The starting design is a nanobody directed at an antibiotic biosynthesis monooxygenase from Euryarchaeota.

Target: MIREGVIFAFGYFTVNAGREEQFLEKWQQFAQWTLNHAKGARWMYIVRDNDDPRLFVAFGPWESQESIAEWRQSSKFRAAFAELSALCDRIEEGTMTEVNHVKR

Starting nanobody: QVQLQESGGGLVQAGGSLRLSCAASGRTDSLKEMGWFRQAPGKEREFVAAINLFGDVTYDADSVKGRFAISRDNAKNTVYLQMNSLKPEDTAVYYCAALRAYYKDVKEENVDYWGQGTQVTVSS

Modelled complex:
């Protein structure tokens, strides 16, 4: 069992040209629901690529791989994914484990 | 890795029906989309249908719209292609495809895993 590193959920989104604002509104609504209701979600960021304004990366730490799996199987996740995918040309998502970090 | 196993191909009379199945095994939690391509003799492999594995949204090529339906079994990593009103021009090797990302328009170069293919022959 690996418990040294923080587990992150990641999403990479290529949004339909001209649909970026609508995508962000839907993403924000789903992210807020996740933080309020999903077990193990801690915080979430979404960032946009400085060179291609259609590319977004969302990420955040979770308490465990199991909590991410439960979230992904929820009816709310499935409904949100359908809404977000309708606004995207491509979505890639997965989990990653922290292998190192530094602080001041 | 992911392995794909097709079944259900065969010979059928025009106007008939077949159901193809594709079972995925291995690291299937990485899969986001599955679907079918087909290749007729002397032609390029072409898209037939795909299904998003989280939202169950389906997409099908114009040439099969209304005749073919893709679906999946939620409890298993298996997708199905129900083929109705079959025509001789549907004769091809049908390949299961699996993708680790969602694509609005699935293309051959986007496919991460292929099955071995199953022959469908529609006689007139």
């Amino acid at each position: 069992m690996i418990r040294e590193g923080v587990i992150f959920a990641f999403g990479y989104f290529t949004v339909n040209a001209g649909r970026e604002e609508q995508f962000l509104e839907k993403w924000q609504q789903f992210a807020q629901w996740t933080l309020n209701h999903a077990k193990g979600a801690r915080w979430m960021y979404i960032v946009r690529d400085n060179d291609d304004p259609r590319l977004f990366v969302a990420f955040g730490p979770w308490e465990s791989q199991e909590s991410i799996a439960e979230w992904r199987q929820s009816s709310k996740f499935r409904a949100a994914f359908a809404e977000l995918s309708a606004l995207c040309d491509r979505i890639e998502e997965g989990t990653m484990t922290e292998v190192n970090h530094v602080k001041r | 890795q992911v392995q794909l196993q097709e079944s259900g191909g065969g010979l059928v009379q025009a106007g008939g029906s077949l159901r193809l199945s594709c079972a995925a095994s291995g690291r299937t939690d990485s899969l986001k989309e599955m679907g079918w391509f087909r290749q007729a003799p002397g032609k390029e492999r072409e898209f037939v249908a795909a299904i998003n594995l989280f939202g169950d949204v389906t997409y099908d090529a114009d040439s099969v719209k209304g005749r073919f339906a893709i679906s999946r079994d939620n409890a298993k990593n298996t997708v199905y292609l129900q083929m109705n009103s079959l025509k001789p021009e549907d004769t091809a090797v049908y390949y299961c495809a699996a993708l680790r990302a969602y694509y609005k328009d699935v293309k051959e170069e986007n496919v991460d895993y292929w099955g071995q293919g199953t022959q469908v022959t529609v006689s007139s």

Numbering runs sequentially along each chain, without an antibody scheme. The binder's CDR3 lies along the target strand from D89 to E92, pairing backbone to backbone. CDR2 rests on the helical face around target F77 and F81, and CDR1 reaches target E93. Structures and outcomes are all computed, with no experiment behind them. Each mutant is compared with the reference, the best design so far, and substitutions are always in the binder.

## Mutant 1

The substitutions are D to G at position 56 and Y to L at 102. The aspartate has no steady partner, while the tyrosine lies against target S85, R90 and I91. Predicted engagement wanes sharply. No reliable pose emerges; leucine may fill the tyrosine's space poorly.

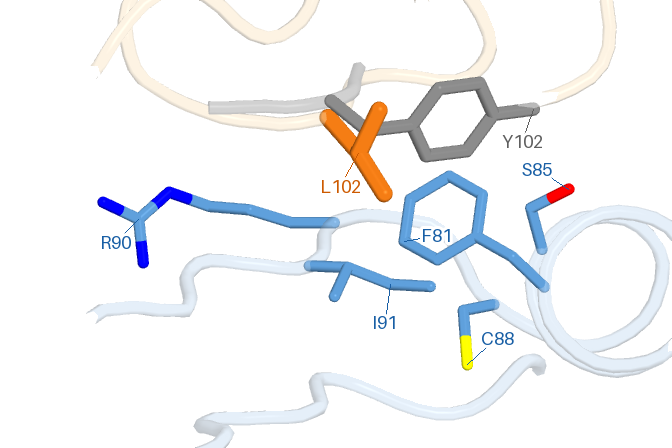
Y to L at 102, overlaid on the reference pose near target S85, R90 and I91, with the old side chain gray, the new orange and the target blue. Here and below, any dashes link polar atoms that lie close in one sampled model; some don't hold up in repeat predictions, and the text doesn't count them.

## Mutant 2

F to L at position 54 accompanies K to T at 104. The phenylalanine meets target F77 and F81, and the lysine's backbone bonds to target D89. Recognition is probably badly impaired. The placement is uncertain, and lost aromatic packing is one possible cause.

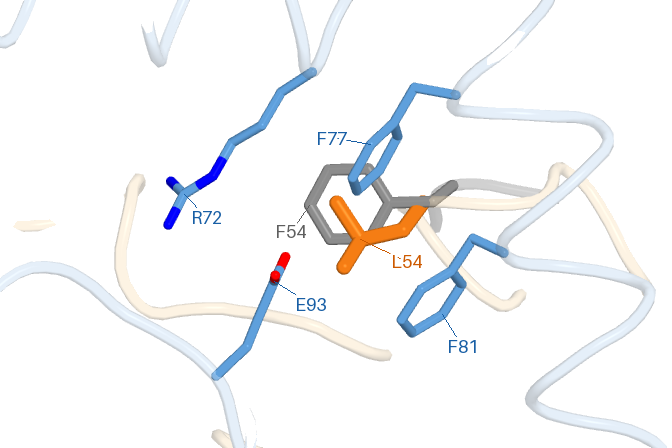
F to L at 54, with target F77 and F81.

## Mutant 3

This combines N to R at position 52, F to Y at 54 and Y to G at 102. The old residues touch target F81, F77 and F81, and S85, R90 and I91, respectively. Predicted affinity is far lower. No dependable pose remains, perhaps because glycine removes the ring at 102.

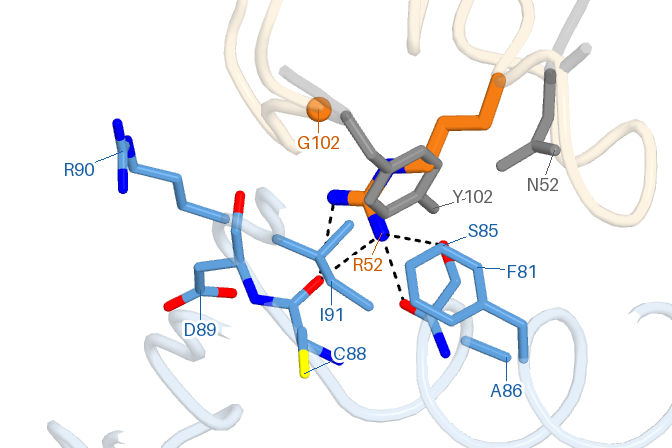
Y to G at 102 and N to R at 52, with target F81, S85 and I91.

## Mutant 4

D to T at position 56, which lacks stable contacts, joins K to G at 104, beside target D89. Binding probably deteriorates greatly. The complex is poorly defined; a flexible glycine might loosen the strand pairing.

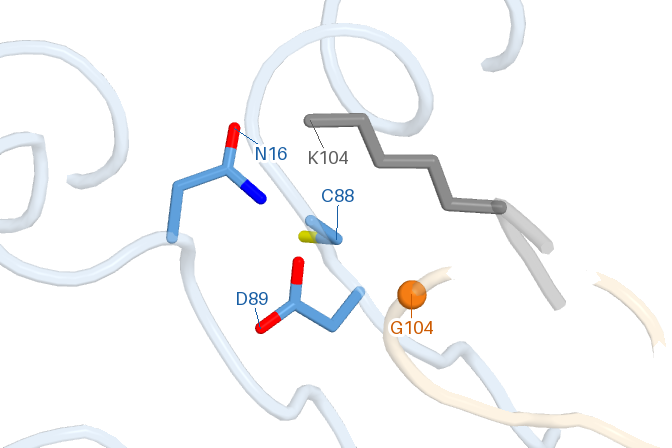
K to G at 104, overlaid on the reference pose beside target D89.

## Mutant 5

K to I at position 32 replaces a lysine that forms a salt bridge with target E93. On this prediction, binding becomes stronger. Isoleucine rests against target E92 and E93, suggesting that nonpolar contact with their carbon stems outweighs the charge pair. This becomes the reference.

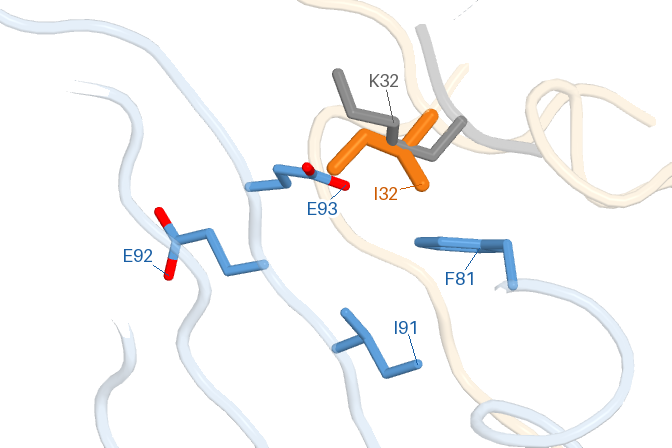
K to I at 32, with target E92 and E93.

## Mutant 6

The substitutions are G to S at position 55, Y to W at 102 and Y to R at 103. The glycine grazes target R78 and A82, and the tyrosines hydrogen-bond to target S85 and R90, respectively. The binder is expected to grip far more loosely. No pose is trustworthy; tryptophan may be too bulky, and arginine may repel target R90.

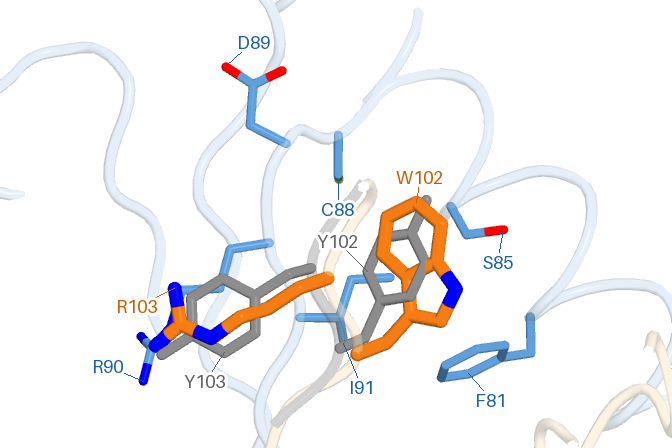
Y to W at 102 and Y to R at 103, with target S85 and R90.

## Mutant 7

E to Q at position 33, without a steady partner, accompanies F to Y at 54, against target F77 and F81. Modelled engagement intensifies. Tyrosine keeps both aromatic neighbours but loses a backbone hydrogen bond involving target R78, and binder Y102 now reaches target F81. Q33 still makes no lasting contact, though removing a charge near the acidic strand could help. Both carry forward, their contributions unseparated.

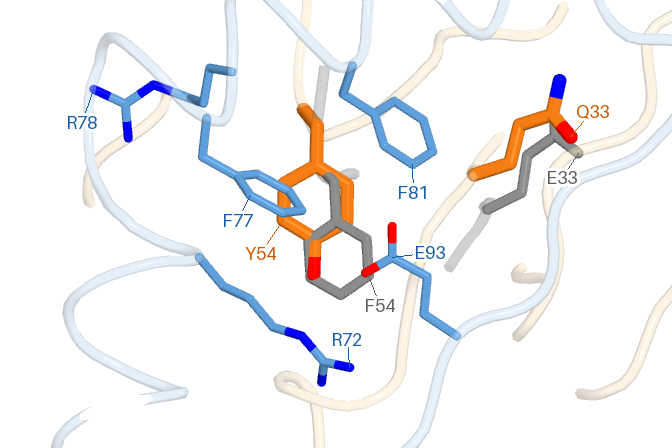
F to Y at 54 and E to Q at 33, with target F77, F81 and E93.

## Mutant 8

N to L at position 52, A to L at 101 and Y to F at 102 come together. The asparagine touches target F81, the alanine target R90 and E92, and the tyrosine bonds to the target's S85 backbone. Recognition probably suffers severely. The pose is unresolved, possibly through crowding or the missing hydroxyl.

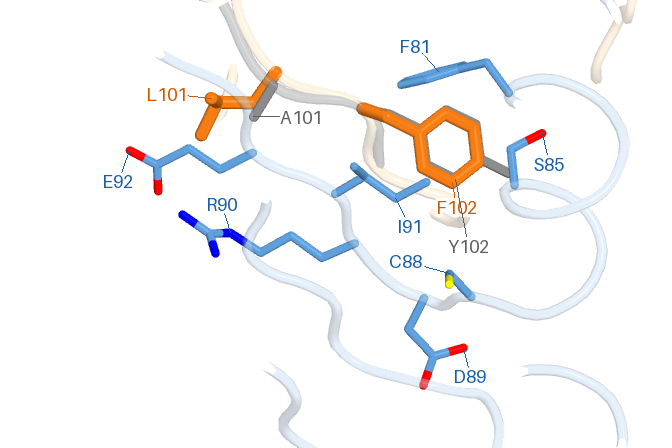
Y to F at 102 and A to L at 101, with target S85, R90 and E92.

## Mutant 9

N to R at position 52, next to target F81, joins K to M at 104, next to target D89. Computed affinity falls far below the reference. With no credible pose, contacts cannot explain the drop.

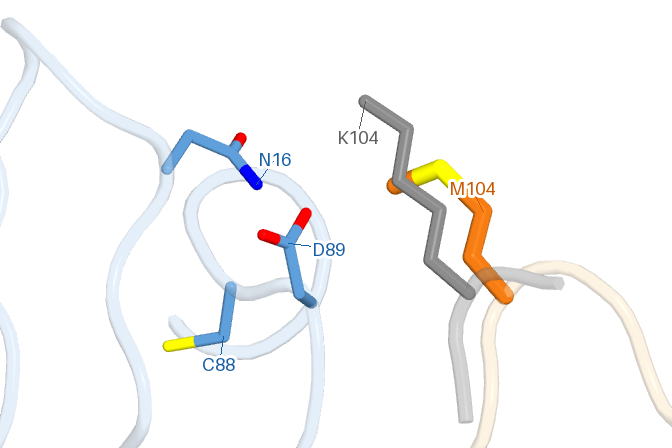
K to M at 104, with target N16, C88 and D89.

## Mutant 10

The substitutions are N to D at position 52, G to S at 55 and E to P at 108. The asparagine contacts target F81, the glycine brushes target R78, and the glutamate has no regular partner. Binding probably improves greatly. S55 settles against target A82, D52 skims target F81 and S85, and binder Y102 gains target C88, while P108 makes no steady contact. A closer fit on the helix or a stiffer CDR3 could be responsible. All three enter the reference.

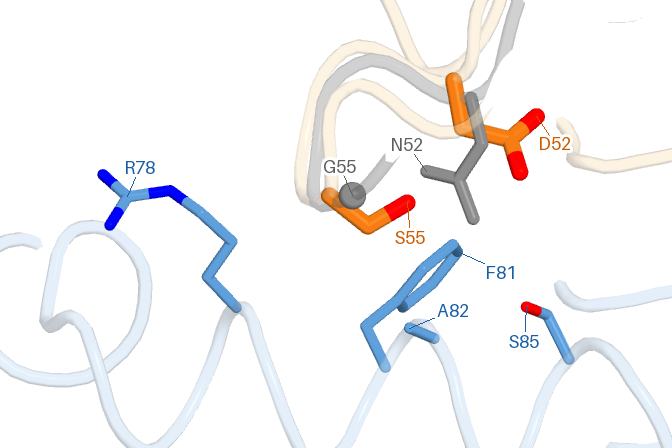
G to S at 55 and N to D at 52, with target F81, A82 and S85.

## Mutant 11

This makes Y to F at position 54, S to G at 55 and R to H at 100. The tyrosine touches target R72, F77 and F81, the serine target A82, and the arginine only grazes target E92. Predicted binding is much weaker. F54 regains target R78 and binder L53 meets target F81, but contacts with target R72, A82 and C88 disappear. Those losses may matter more, although H100 could contribute.

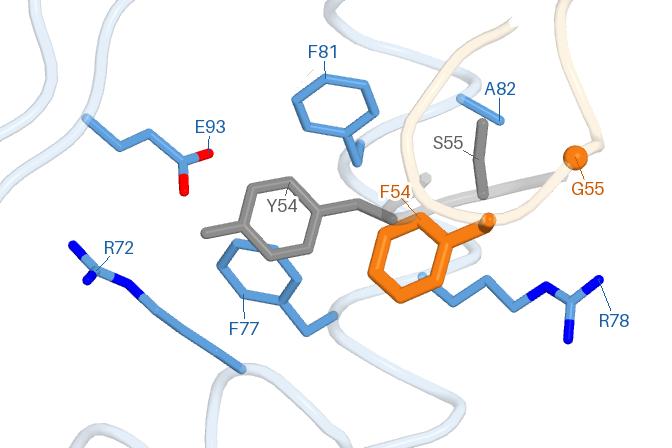
Y to F at 54 and S to G at 55, with target R72, F81 and A82.

## Mutant 12

Y to K at position 102 replaces a ring surrounded by target F81, S85, C88, R90 and I91. The expected grip is far looser. Lysine keeps the hydrogen bonds to the target's S85 and I91 backbone but loses packing against C88, R90 and I91. This isolated change suggests that the broad ring matters beyond hydrogen bonding.

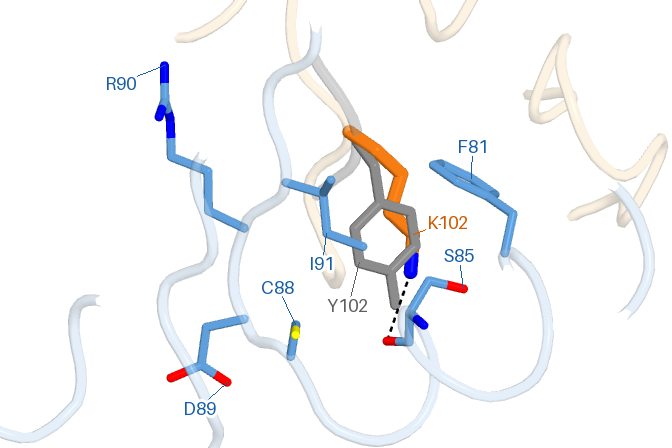
Y to K at 102, with target F81, S85, C88, R90 and I91.

## Mutant 13

D to F at position 52, S to R at 55 and K to S at 104 alter residues near target F81, A82 and D89, respectively. Predicted engagement declines steeply. F52 spreads over target F81, A82 and S85, while R55 and S104 keep their partners. However, binder Y102 loses target C88 and its bond to S85, and binder Y54 shifts from target R72 to R78. Extra CDR2 bulk may displace both tyrosines.

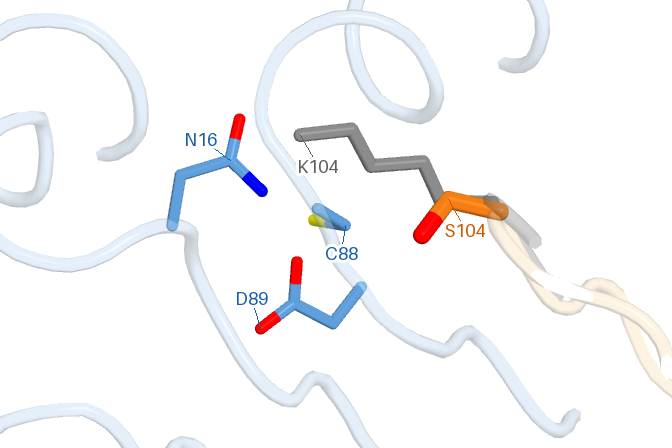
K to S at 104, with target N16, C88 and D89.

## Mutant 14

Y to T at position 103 accompanies K to F at 104. The tyrosine lies against and hydrogen-bonds to target R90, and the lysine pairs with target D89. Recognition is probably much poorer. F104 preserves the backbone pairing, but T103 only skims target D89 and R90. Losing the ring on R90, or the positive charge near D89, could explain this.

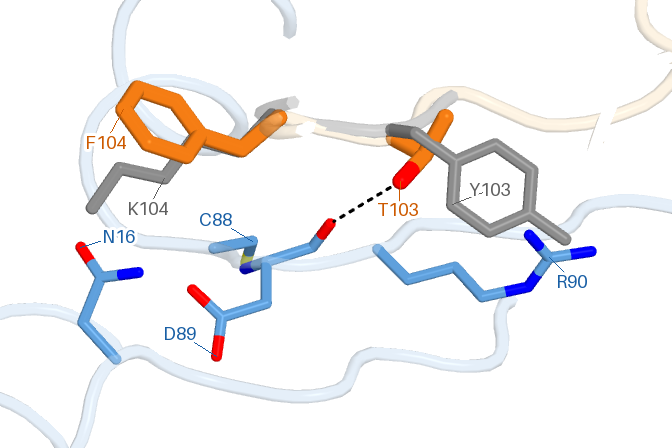
K to F at 104 and Y to T at 103, with target D89 and R90.

## Mutant 15

The substitutions are S to Y at position 55, Y to G at 102 and Y to R at 103. These residues contact target A82, the patch from F81 to I91, and R90, respectively. Modelled affinity is far lower. No convincing pose survives, plausibly because both CDR3 rings are gone.

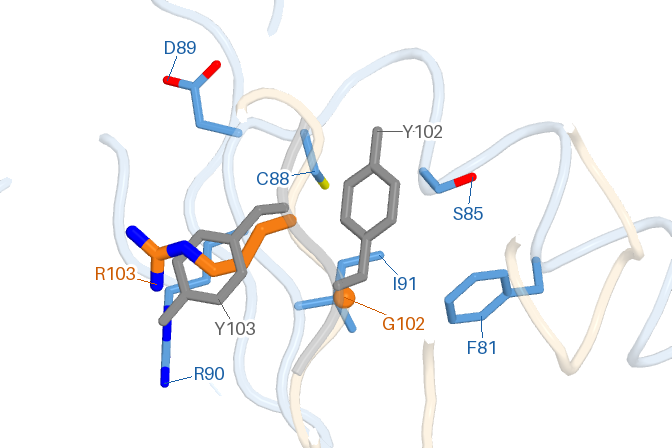
Y to G at 102 and Y to R at 103, overlaid on the reference pose near target F81, R90 and I91.

## Mutant 16

Y to G at position 54 removes the side chain meeting target R72, F77 and F81. Binding probably deteriorates. Glycine makes only glancing contact with target R78 and F81, suggesting that the ring provides useful packing.

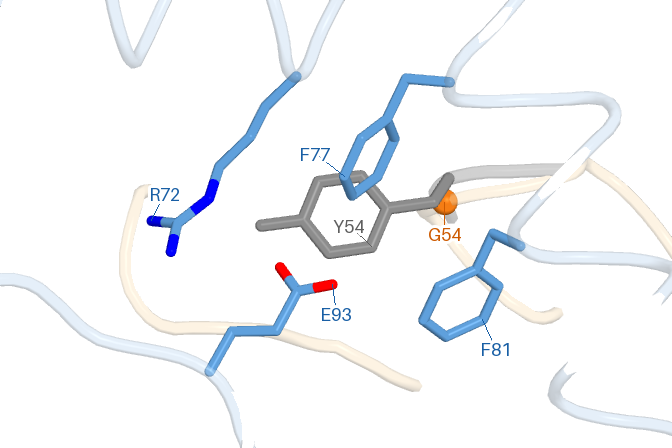
Y to G at 54, with target R72, F77 and F81.

## What the predictions favor

The best design is mutant 10, which carries I32, Q33, D52, Y54, S55 and P108. It has a confidently modelled interface and is predicted to bind far better than the start.

Final nanobody: QVQLQESGGGLVQAGGSLRLSCAASGRTDSLIQMGWFRQAPGKEREFVAAIDLYSDVTYDADSVKGRFAISRDNAKNTVYLQMNSLKPEDTAVYYCAALRAYYKDVKPENVDYWGQGTQVTVSS

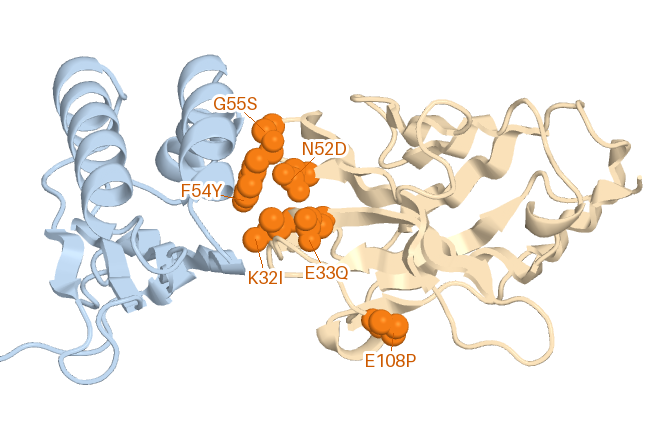
The final complex, with the target pale blue, the binder pale orange and substituted side chains as orange spheres.

The predictions favor tyrosine at binder position 102, between the target's helix and strand, and an aromatic ring at 54 against target F77 and F81. Isoleucine is preferred to lysine at 32, beside target E92. Evidence from combined substitutions also supports tyrosine at 103 on target R90, lysine at 104 with its backbone paired to target D89, and small polar residues at 52 and 55 along the helix. Avoid removing the rings at 54 and 102, and be wary of bulk at 52 and 55 or changes at 103 and 104, which appear only in mutants predicted to bind much more weakly.